The binder covered a patch of loops, strands and a short stretch of helix on a Tubby C-terminal domain-containing protein from Bacillales, where aromatic and aliphatic side chains lay among lysines and exposed backbone groups. The structures and binding outcomes described here all came from computation, not from experiment.

Target sequence: MQKYTYSPPKVKDSTKLIDVIDEQGNVKCKFKRTYKNLLVRLINYWRSFDWYAQIDVYSNDGELVYQCKKTTKWVGHPYYQVFNCKTNEVFRVTYKTWQKIVPEFLITSQSNEFTMKKEVMDWVRFYHQGKEVARWKMKTTEWFKTYLEIEEGCPIQDPEFFICLFQCIFYVGD

Starting design, a helical minibinder of 72 residues: DEIKLSAKLLKIYYRQSRFFAIDYMGELYLQNPDLLDEVLEYLKENRDDESLIDFVEKYKDEVKRIVDRQNQ

Predicted structure:
Amino acid sequence: MQKYTYSPPKVKDSTKLIDVIDEQGNVKCKFKRTYKNLLVRLINYWRSFDWYAQIDVYSNDGELVYQCKKTTKWVGHPYYQVFNCKTNEVFRVTYKTWQKIVPEFLITSQSNEFTMKKEVMDWVRFYHQGKEVARWKMKTTEWFKTYLEIEEGCPIQDPEFFICLFQCIFYVGD
Amino acid sequence: DEIKLSAKLLKIYYRQSRFFAIDYMGELYLQNPDLLDEVLEYLKENRDDESLIDFVEKYKDEVKRIVDRQNQ
């Protein structure tokens, strides 16, 4: 099992680069919120909701390795895409069950299908073939300290995938 | 005082993500069954963020039901 922790920015609009820490205390990767351009950032600020959201994850060498982008539709629910920047694999993330408190998502690519669910006061849980293979939680009692755990049997072993996915959807929010 | 601090924290979480606000509402209710309602009244009396007040009014009962079910 892989375990990671980080302390995200307390201001959701922040573009500060955040270190993701492994069990040995070493930086595994770094991520930040990114805006397409200054105009998009200003519109997002003025509309008082997250019309645009993008999380970029970098290797320690500064190489962009994963991105998650939110697309807000005029009608219907937003969807998200996760990009593996090395392989060009794209994961589409859509609401499977839209509930304002306990949403469920479907994640699909050419090679894989996953689901994930948020419960009240509980981990976000990520499933493959009905089995929990990863989980993510921001602990309110620890001042936003955030935890990621990936099972050895998970088809995706890249923490960078999970960081951009969970951060974009649940930390930035809908 | 406890109510004032809880209202401040709820506002911080609400500004960050609705999911964190929902989680904190659950924690307040679990800690003390009256606390979430007292925090709501405090926000109303101080004419705080109207968006937050509407959010809490809309979801507090469902949060309470979910927390009650989890603790059966």

At the start, binder helix 1 lay against target W143 and F144, helix 2 ran from target F170 and Y171 past K118 to M121, and helix 4 covered target K100, I101 and V120. Each trial made its swaps in the working design, the best so far, and was compared with it. Swaps always refer to the binder, and residues numbered above 72 always belong to the target.

Trial 1, D23S/K58D, ranked far worse, and the complex could not be modelled reliably. D23 in helix 2 had formed a salt bridge with target K118 and a hydrogen bond to the M121 backbone, whereas K58 in helix 4 had no lasting contact. Serine is shorter and uncharged, so the loss of D23 was the likelier cause.

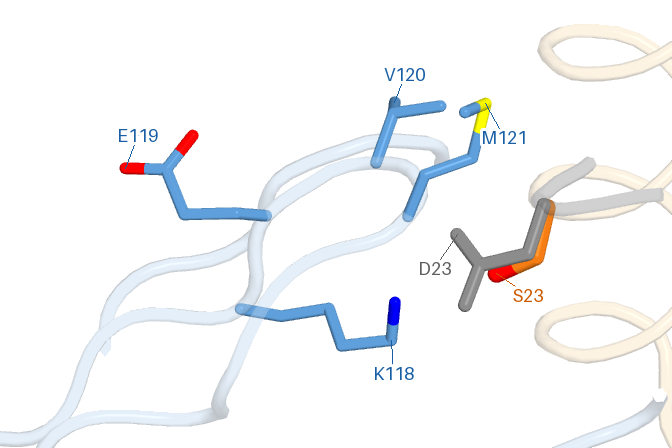
D23S beside target K118, V120 and M121, with the old side chain gray, the new one orange and target residues blue. Only one of the repeated predictions is pictured each time, with dashes for its possible hydrogen bonds; the text follows the consensus of the predictions, so the two can differ.

In trial 2, F20M/K58E left predicted binding essentially unchanged. F20 in helix 2 had rested against target W136, M138 and Y171; the flexible methionine kept M138 and reached T140 and F144 instead. E58 only grazed target K100. One set of largely nonpolar contacts seemed to replace another, and the starting design was retained.

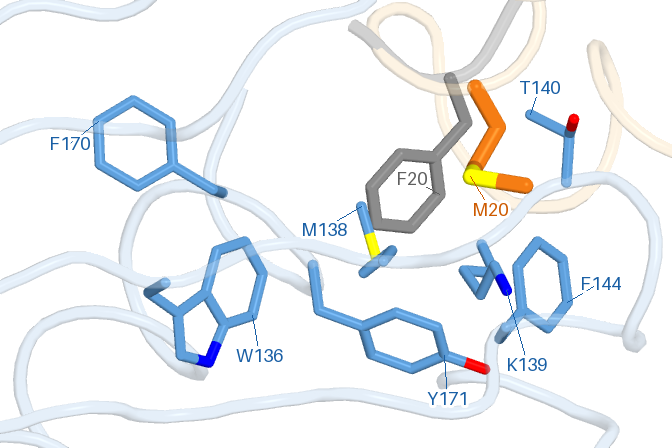
F20M among target W136, M138, T140, F144 and Y171.

Q16N/F19P/I66L, in trial 3, ranked about level with the working design. The shorter amide at helix 1 position 16 stayed against F144 and Y171 and formed hydrogen bonds with target K10 and K12. Proline in helix 2 gave up the phenylalanine's contacts with P103, K118 and F170 and touched D174, while L66 in helix 4 met I101 in place of V120. Gains and losses may have cancelled, and none of the swaps was kept.

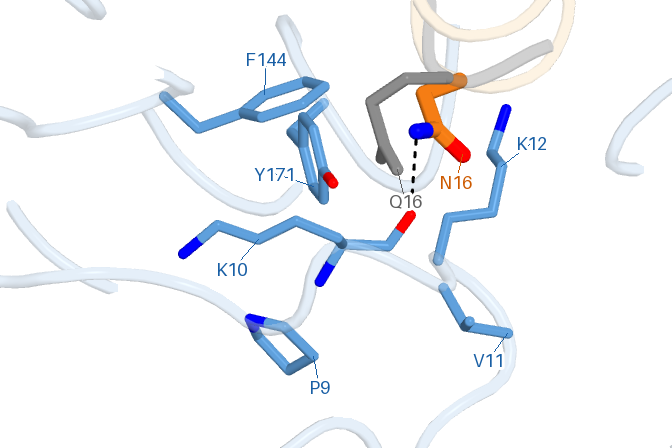
Q16N near target K10, K12, F144 and Y171.

Trial 4 tested I12K/R18K/I66V, and predicted binding again held steady. Lysine at binder position 12, in helix 1, lay against F144 as isoleucine had, presumably through its aliphatic stem. K18 in helix 2 touched target K100, which arginine had only brushed, and V66 kept V120 while adding I101. These swaps were also set aside.

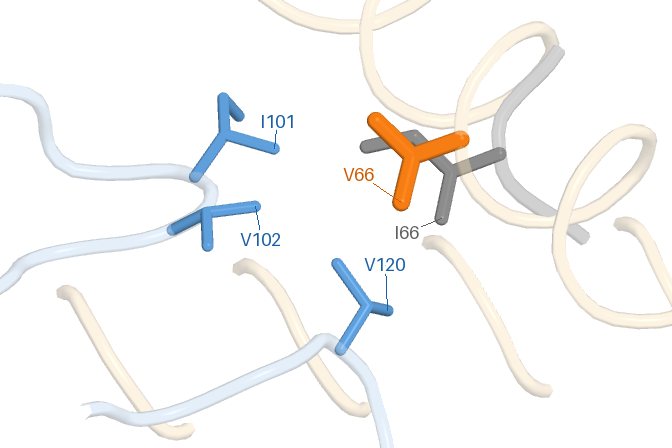
I66V beside target I101, V102 and V120.

With F19W/K58W/Y59Q in trial 5, the ranking scarcely moved and the working design stayed. Tryptophan preserved the contacts with target P103 and F170 but not K118, and W58 did not engage the target. Q59 in helix 4 kept I101 and lost the tyrosine's contact with K100. A larger ring at position 19 thus brought no evident benefit.

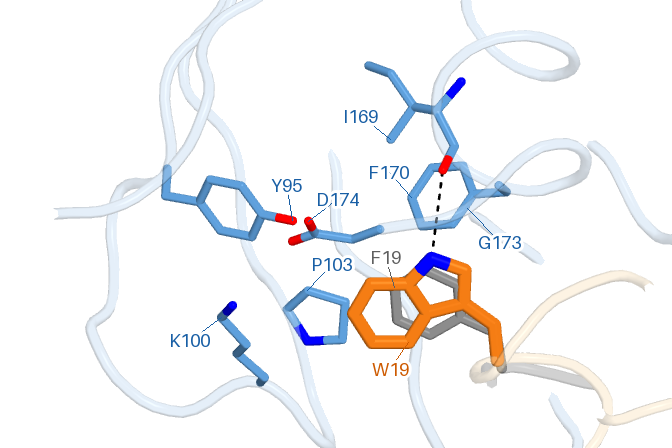
F19W near target K100, P103, F170 and D174.

Trial 6 introduced I12Y/F19H/L30N and improved predicted binding. Tyrosine retained the F144 contact and added a hydrogen bond to the backbone of target K10, which an isoleucine side chain cannot make. Histidine still lay against P103 and F170 but also hydrogen-bonded to D174, the last residue of the target sequence, as did binder S17 and the R18 backbone. N30 in helix 2 stayed out of the interface, and Q16 lost some packing. The new polar contacts plausibly explained the gain, though no swap was isolated. All three entered the working design.

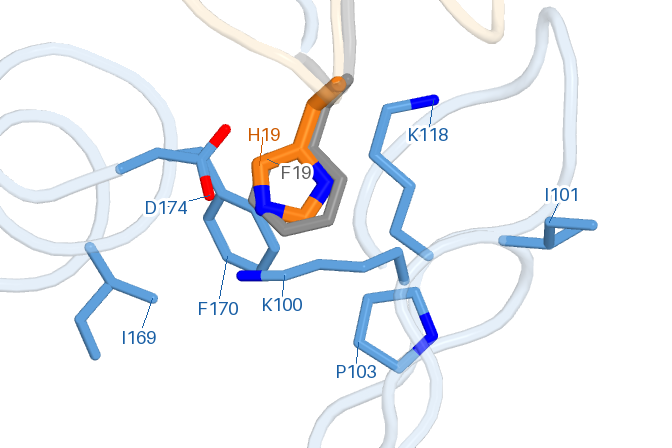
F19H among target P103, K118, F170 and D174.

For Y13W/F20Y/E62Y, in trial 7, predicted binding was greatly reduced. Tryptophan in helix 1 added M138 but lost the hydrogen bond from Y13 to the target T140 backbone. Y20 touched W136 and M138 and no longer met T140, F144 or Y171, perhaps because its hydroxyl suited this nonpolar site poorly. Y62 in helix 4 spread from I101 onto V102 and V120. Any of the three could have been responsible, and all were discarded.

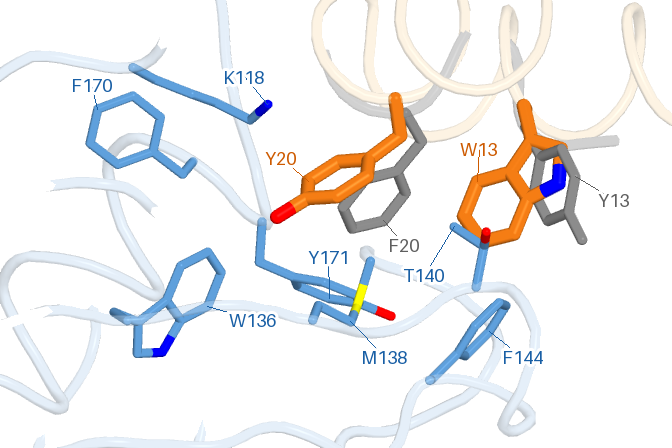
F20Y and Y13W near target W136, M138, T140, F144 and Y171.

Trial 8, Y12E/Q70I, ranked worse and was dropped. Glutamate lost both the F144 contact and the bond to the target K10 backbone, only skimming W143. Isoleucine in helix 4 could not reproduce the hydrogen bond from Q70 to the V120 backbone. Each swap removed a donor to the target's main chain, and new hydrogen bonds from binder Q16 apparently did not compensate.

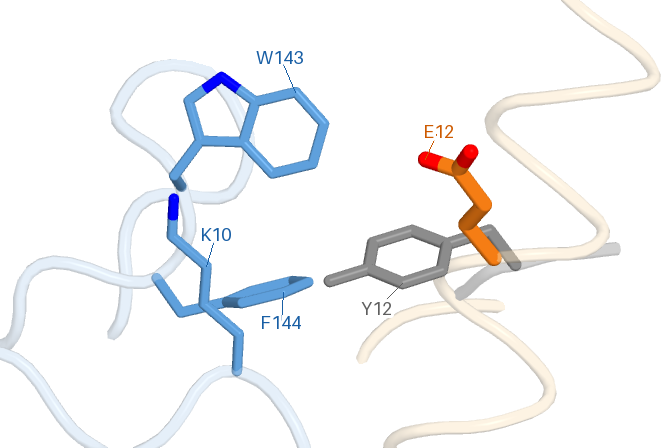
Y12E beside target K10, W143 and F144.

R18S/F20L ranked better in trial 9. R18 had formed a salt bridge with target D174 but also held its positive charge close to K100. Serine bonded to D174 through both side chain and backbone without that likely repulsion. Leucine kept the phenylalanine's current partners, M138, T140, F144 and Y171, and binder Q16 settled back against F144 and Y171. Charge relief, a better nonpolar fit or both may have helped, and the pair was carried forward.

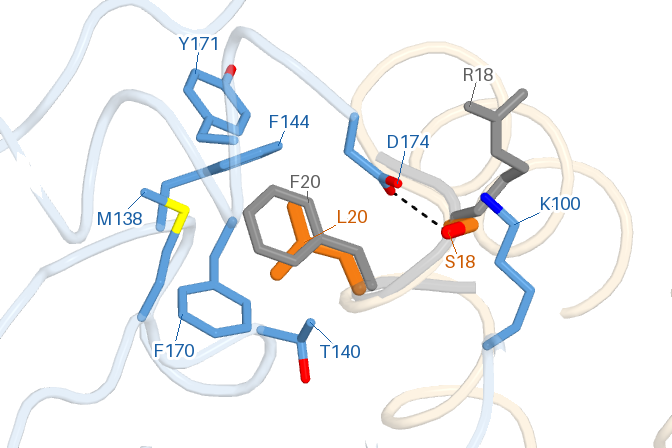
F20L and R18S near target K100, M138, F144, Y171 and D174.

In trial 10, E27I/E62H made no appreciable difference to predicted binding. I27 in helix 2 touched target M121 and H62 touched I101, just as the glutamates had, while the H19 backbone lost its bond to D174. Neither position appeared to need a negative charge, but the swaps were not adopted.

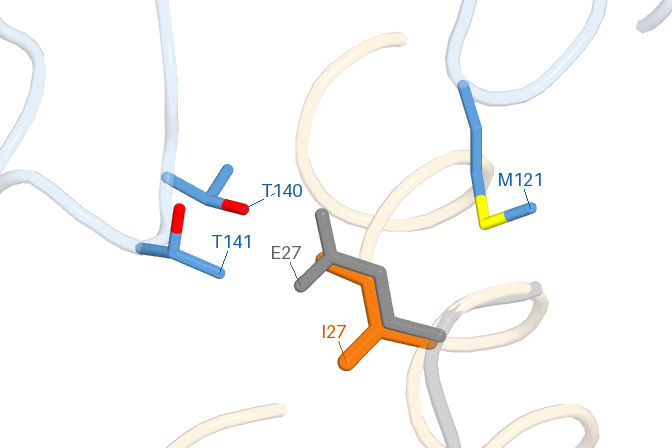
E27I beside target M121, T140 and T141.

Trial 11 combined D23S/Y59F and sharply reduced predicted binding. Phenylalanine preserved the tyrosine's contacts with target K100 and I101. Serine, however, made only marginal contact with K118 and M121, losing both the salt bridge and the backbone hydrogen bond. As in trial 1, this pointed to the aspartate, which was retained.

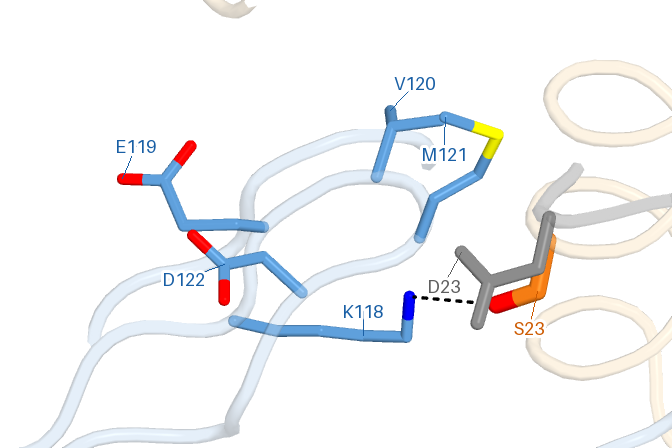
D23S near target K118, V120, M121 and D122.

The swaps of trial 12, H19L/L20V/Y24F, ranked worse and were not kept. L19 held on to F170 and D174 but touched P103 in place of K118. The shorter V20 reached T140 and F144 while losing M138 and Y171, and position 24 in helix 2 made no lasting contact with either ring. Binder S17 also lost its bond to the F170 backbone. Valine may have underfilled the site, although its effect was not separated from the others.

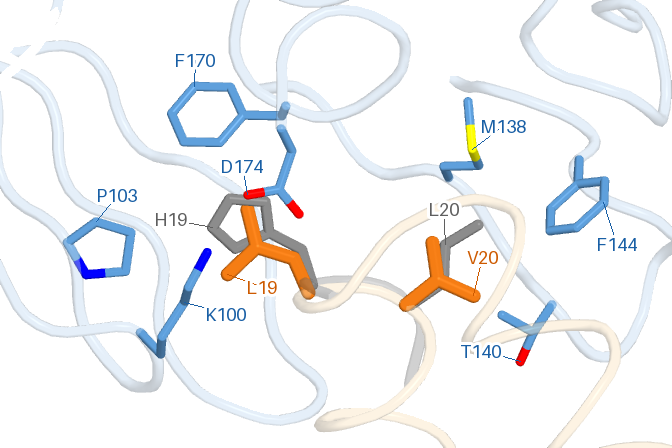
H19L and L20V among target P103, M138, F144, F170 and D174.

Predicted binding for Q16E/E62W, in trial 13, was much reduced, and the pair was rejected. Glutamate remained hydrogen-bonded to target K12 but lost the contacts with F144 and Y171, where a charge would probably be less welcome than a neutral amide. W62 extended over I101, V102 and V120, and binder Y59 lost K100, echoing E62Y. The added contacts of a large ring at position 62 had now twice accompanied a steep decline, though never as a lone swap.

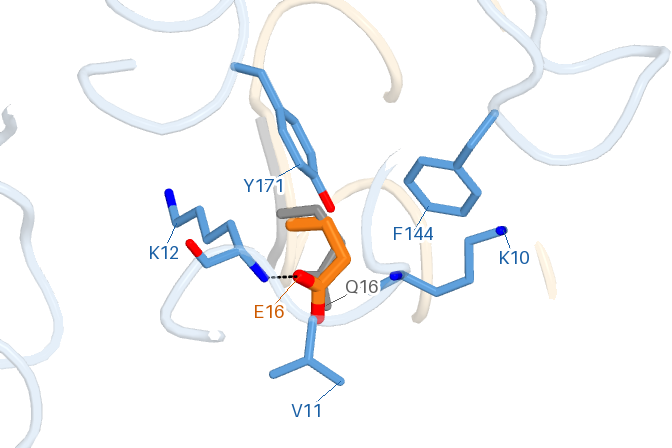
Q16E near target K10, K12, F144 and Y171.

Trial 14, Y12Q/Y59E, also ranked far worse and left the working design as it was. Glutamine replaced none of the tyrosine's contacts with W143, F144 or the target K10 backbone. E59 kept I101 and lost K100, despite its complementary charge. Because Y59Q had lost the same contact in a trial with little net change, Y12 was the stronger suspect, although a charge beside the nonpolar I101 may have added to the cost.

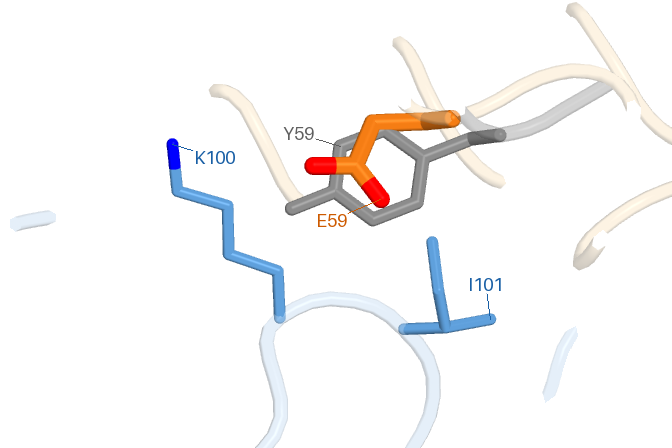
Y59E beside target K100 and I101.

Q16K/S17D/D23F, in trial 15, greatly reduced predicted binding and gave no dependable model of the complex. Q16 had bonded to the target K12 backbone, and S17, in the loop between helices 1 and 2, to D174 and the F170 backbone. Aspartate there would be expected to repel D174, lysine at 16 would approach target lysines, and F23 could not form the K118 salt bridge. These explanations remained conjecture, and the variant was discarded.

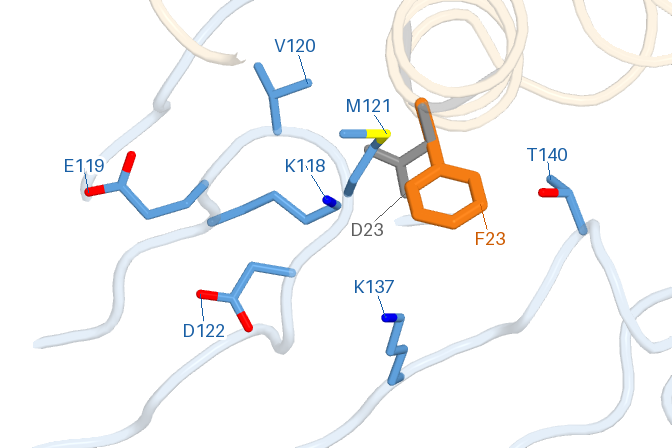
D23F laid onto the earlier design's pose, near target K118, V120 and M121.

In trial 16, E2L/E50P improved predicted binding. Neither position 2 in helix 1 nor position 50 in helix 4 engaged the target before or after, and the only new contact was between binder Y24 and target T140. The contacts did not readily explain the gain; an indirect effect on the binder's fold or overall charge was possible. Both swaps joined the working design.

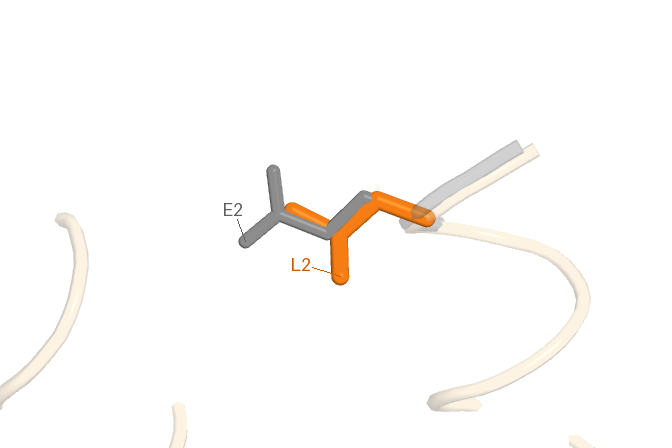
E2L, with no target residue close enough to be drawn.

Trial 17 made the swaps Q16Y/H19M and ranked worse. Y16 spread over target K10, V11 and K12, kept F144 and Y171, and bonded to the K10 backbone, while binder Y12 lost its own bond there and Y13 left W143. M19 kept K118, F170 and the backbone bond to D174, and added W136. The larger residue at 16 may have displaced its neighbours, and neither swap was retained.

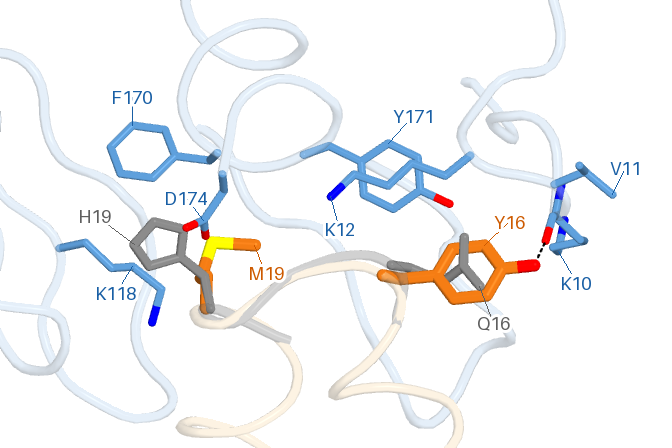
Q16Y and H19M among target K10, K12, K118, F170, Y171 and D174.

With S17L/D23Y/Q70F, trial 18 ranked far worse, and the binder's placement became too uncertain to assign contacts. The original side chains had hydrogen-bonded to the target backbone at F170, M121 and V120, respectively, and S17 and D23 had also engaged D174 and K118. Bulky, largely nonpolar replacements probably could not sustain these interactions, and they were not kept.

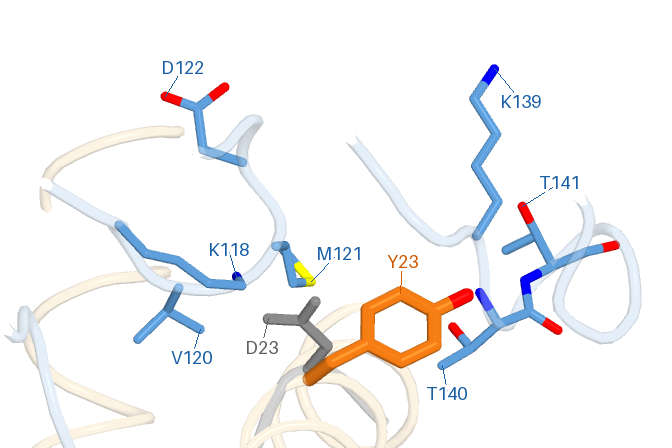
D23Y laid onto the earlier design's pose, near target K118, M121 and T140.

The best design overall was that of trial 16, which differed from the start by E2L/I12Y/R18S/F19H/F20L/L30N/E50P. It ranked far better than the starting design, and its interface was predicted with confidence.

Final design: DLIKLSAKLLKYYYRQSSHLAIDYMGELYNQNPDLLDEVLEYLKENRDDPSLIDFVEKYKDEVKRIVDRQNQ

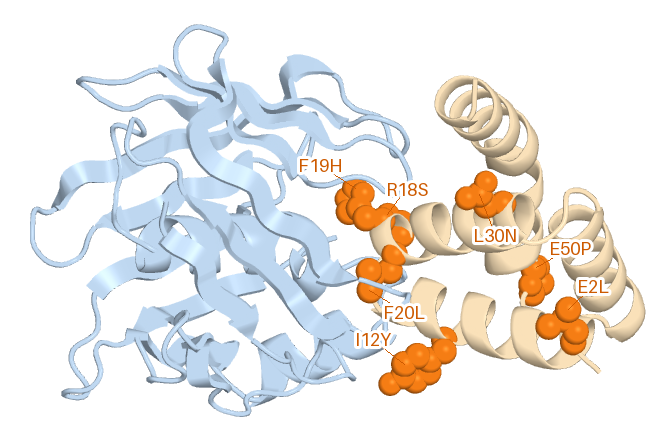
The final complex, with the target pale blue, the binder pale orange and the side chains that differ from the start as orange spheres.

Taken together, the predictions favored a binder that combined nonpolar packing with well-placed hydrogen bonds, many of them to the target backbone. The clearest preference was for aspartate at binder position 23, engaging target K118 and M121; every variant lacking it ranked far worse. In helix 1, the predictions favored tyrosines at 12 and 13, covering W143 and F144 and bonding to the backbone of target K10 and T140, with a neutral amide at 16. Serines at 17 and 18 and histidine at 19 suited the region around F170 and D174, and leucine at 20 suited the site formed by M138, F144 and Y171. Binder I22, Y59 and I66 covered the patch around I101 and V120, with Q70 bonding to the V120 backbone, while positions 27, 58 and 66 appeared tolerant of the changes tried.

The predictions disfavored variants with glutamate or glutamine at 12, charged or bulky residues at 16, tyrosine or valine at 20, large aromatic rings at 62, or nonpolar replacements for S17, H19 and Q70, and possibly a positive charge near target K100. Because swaps were always made together, these preferences remained inferences, and a side chain that touched more of the target did not by that alone improve predicted binding.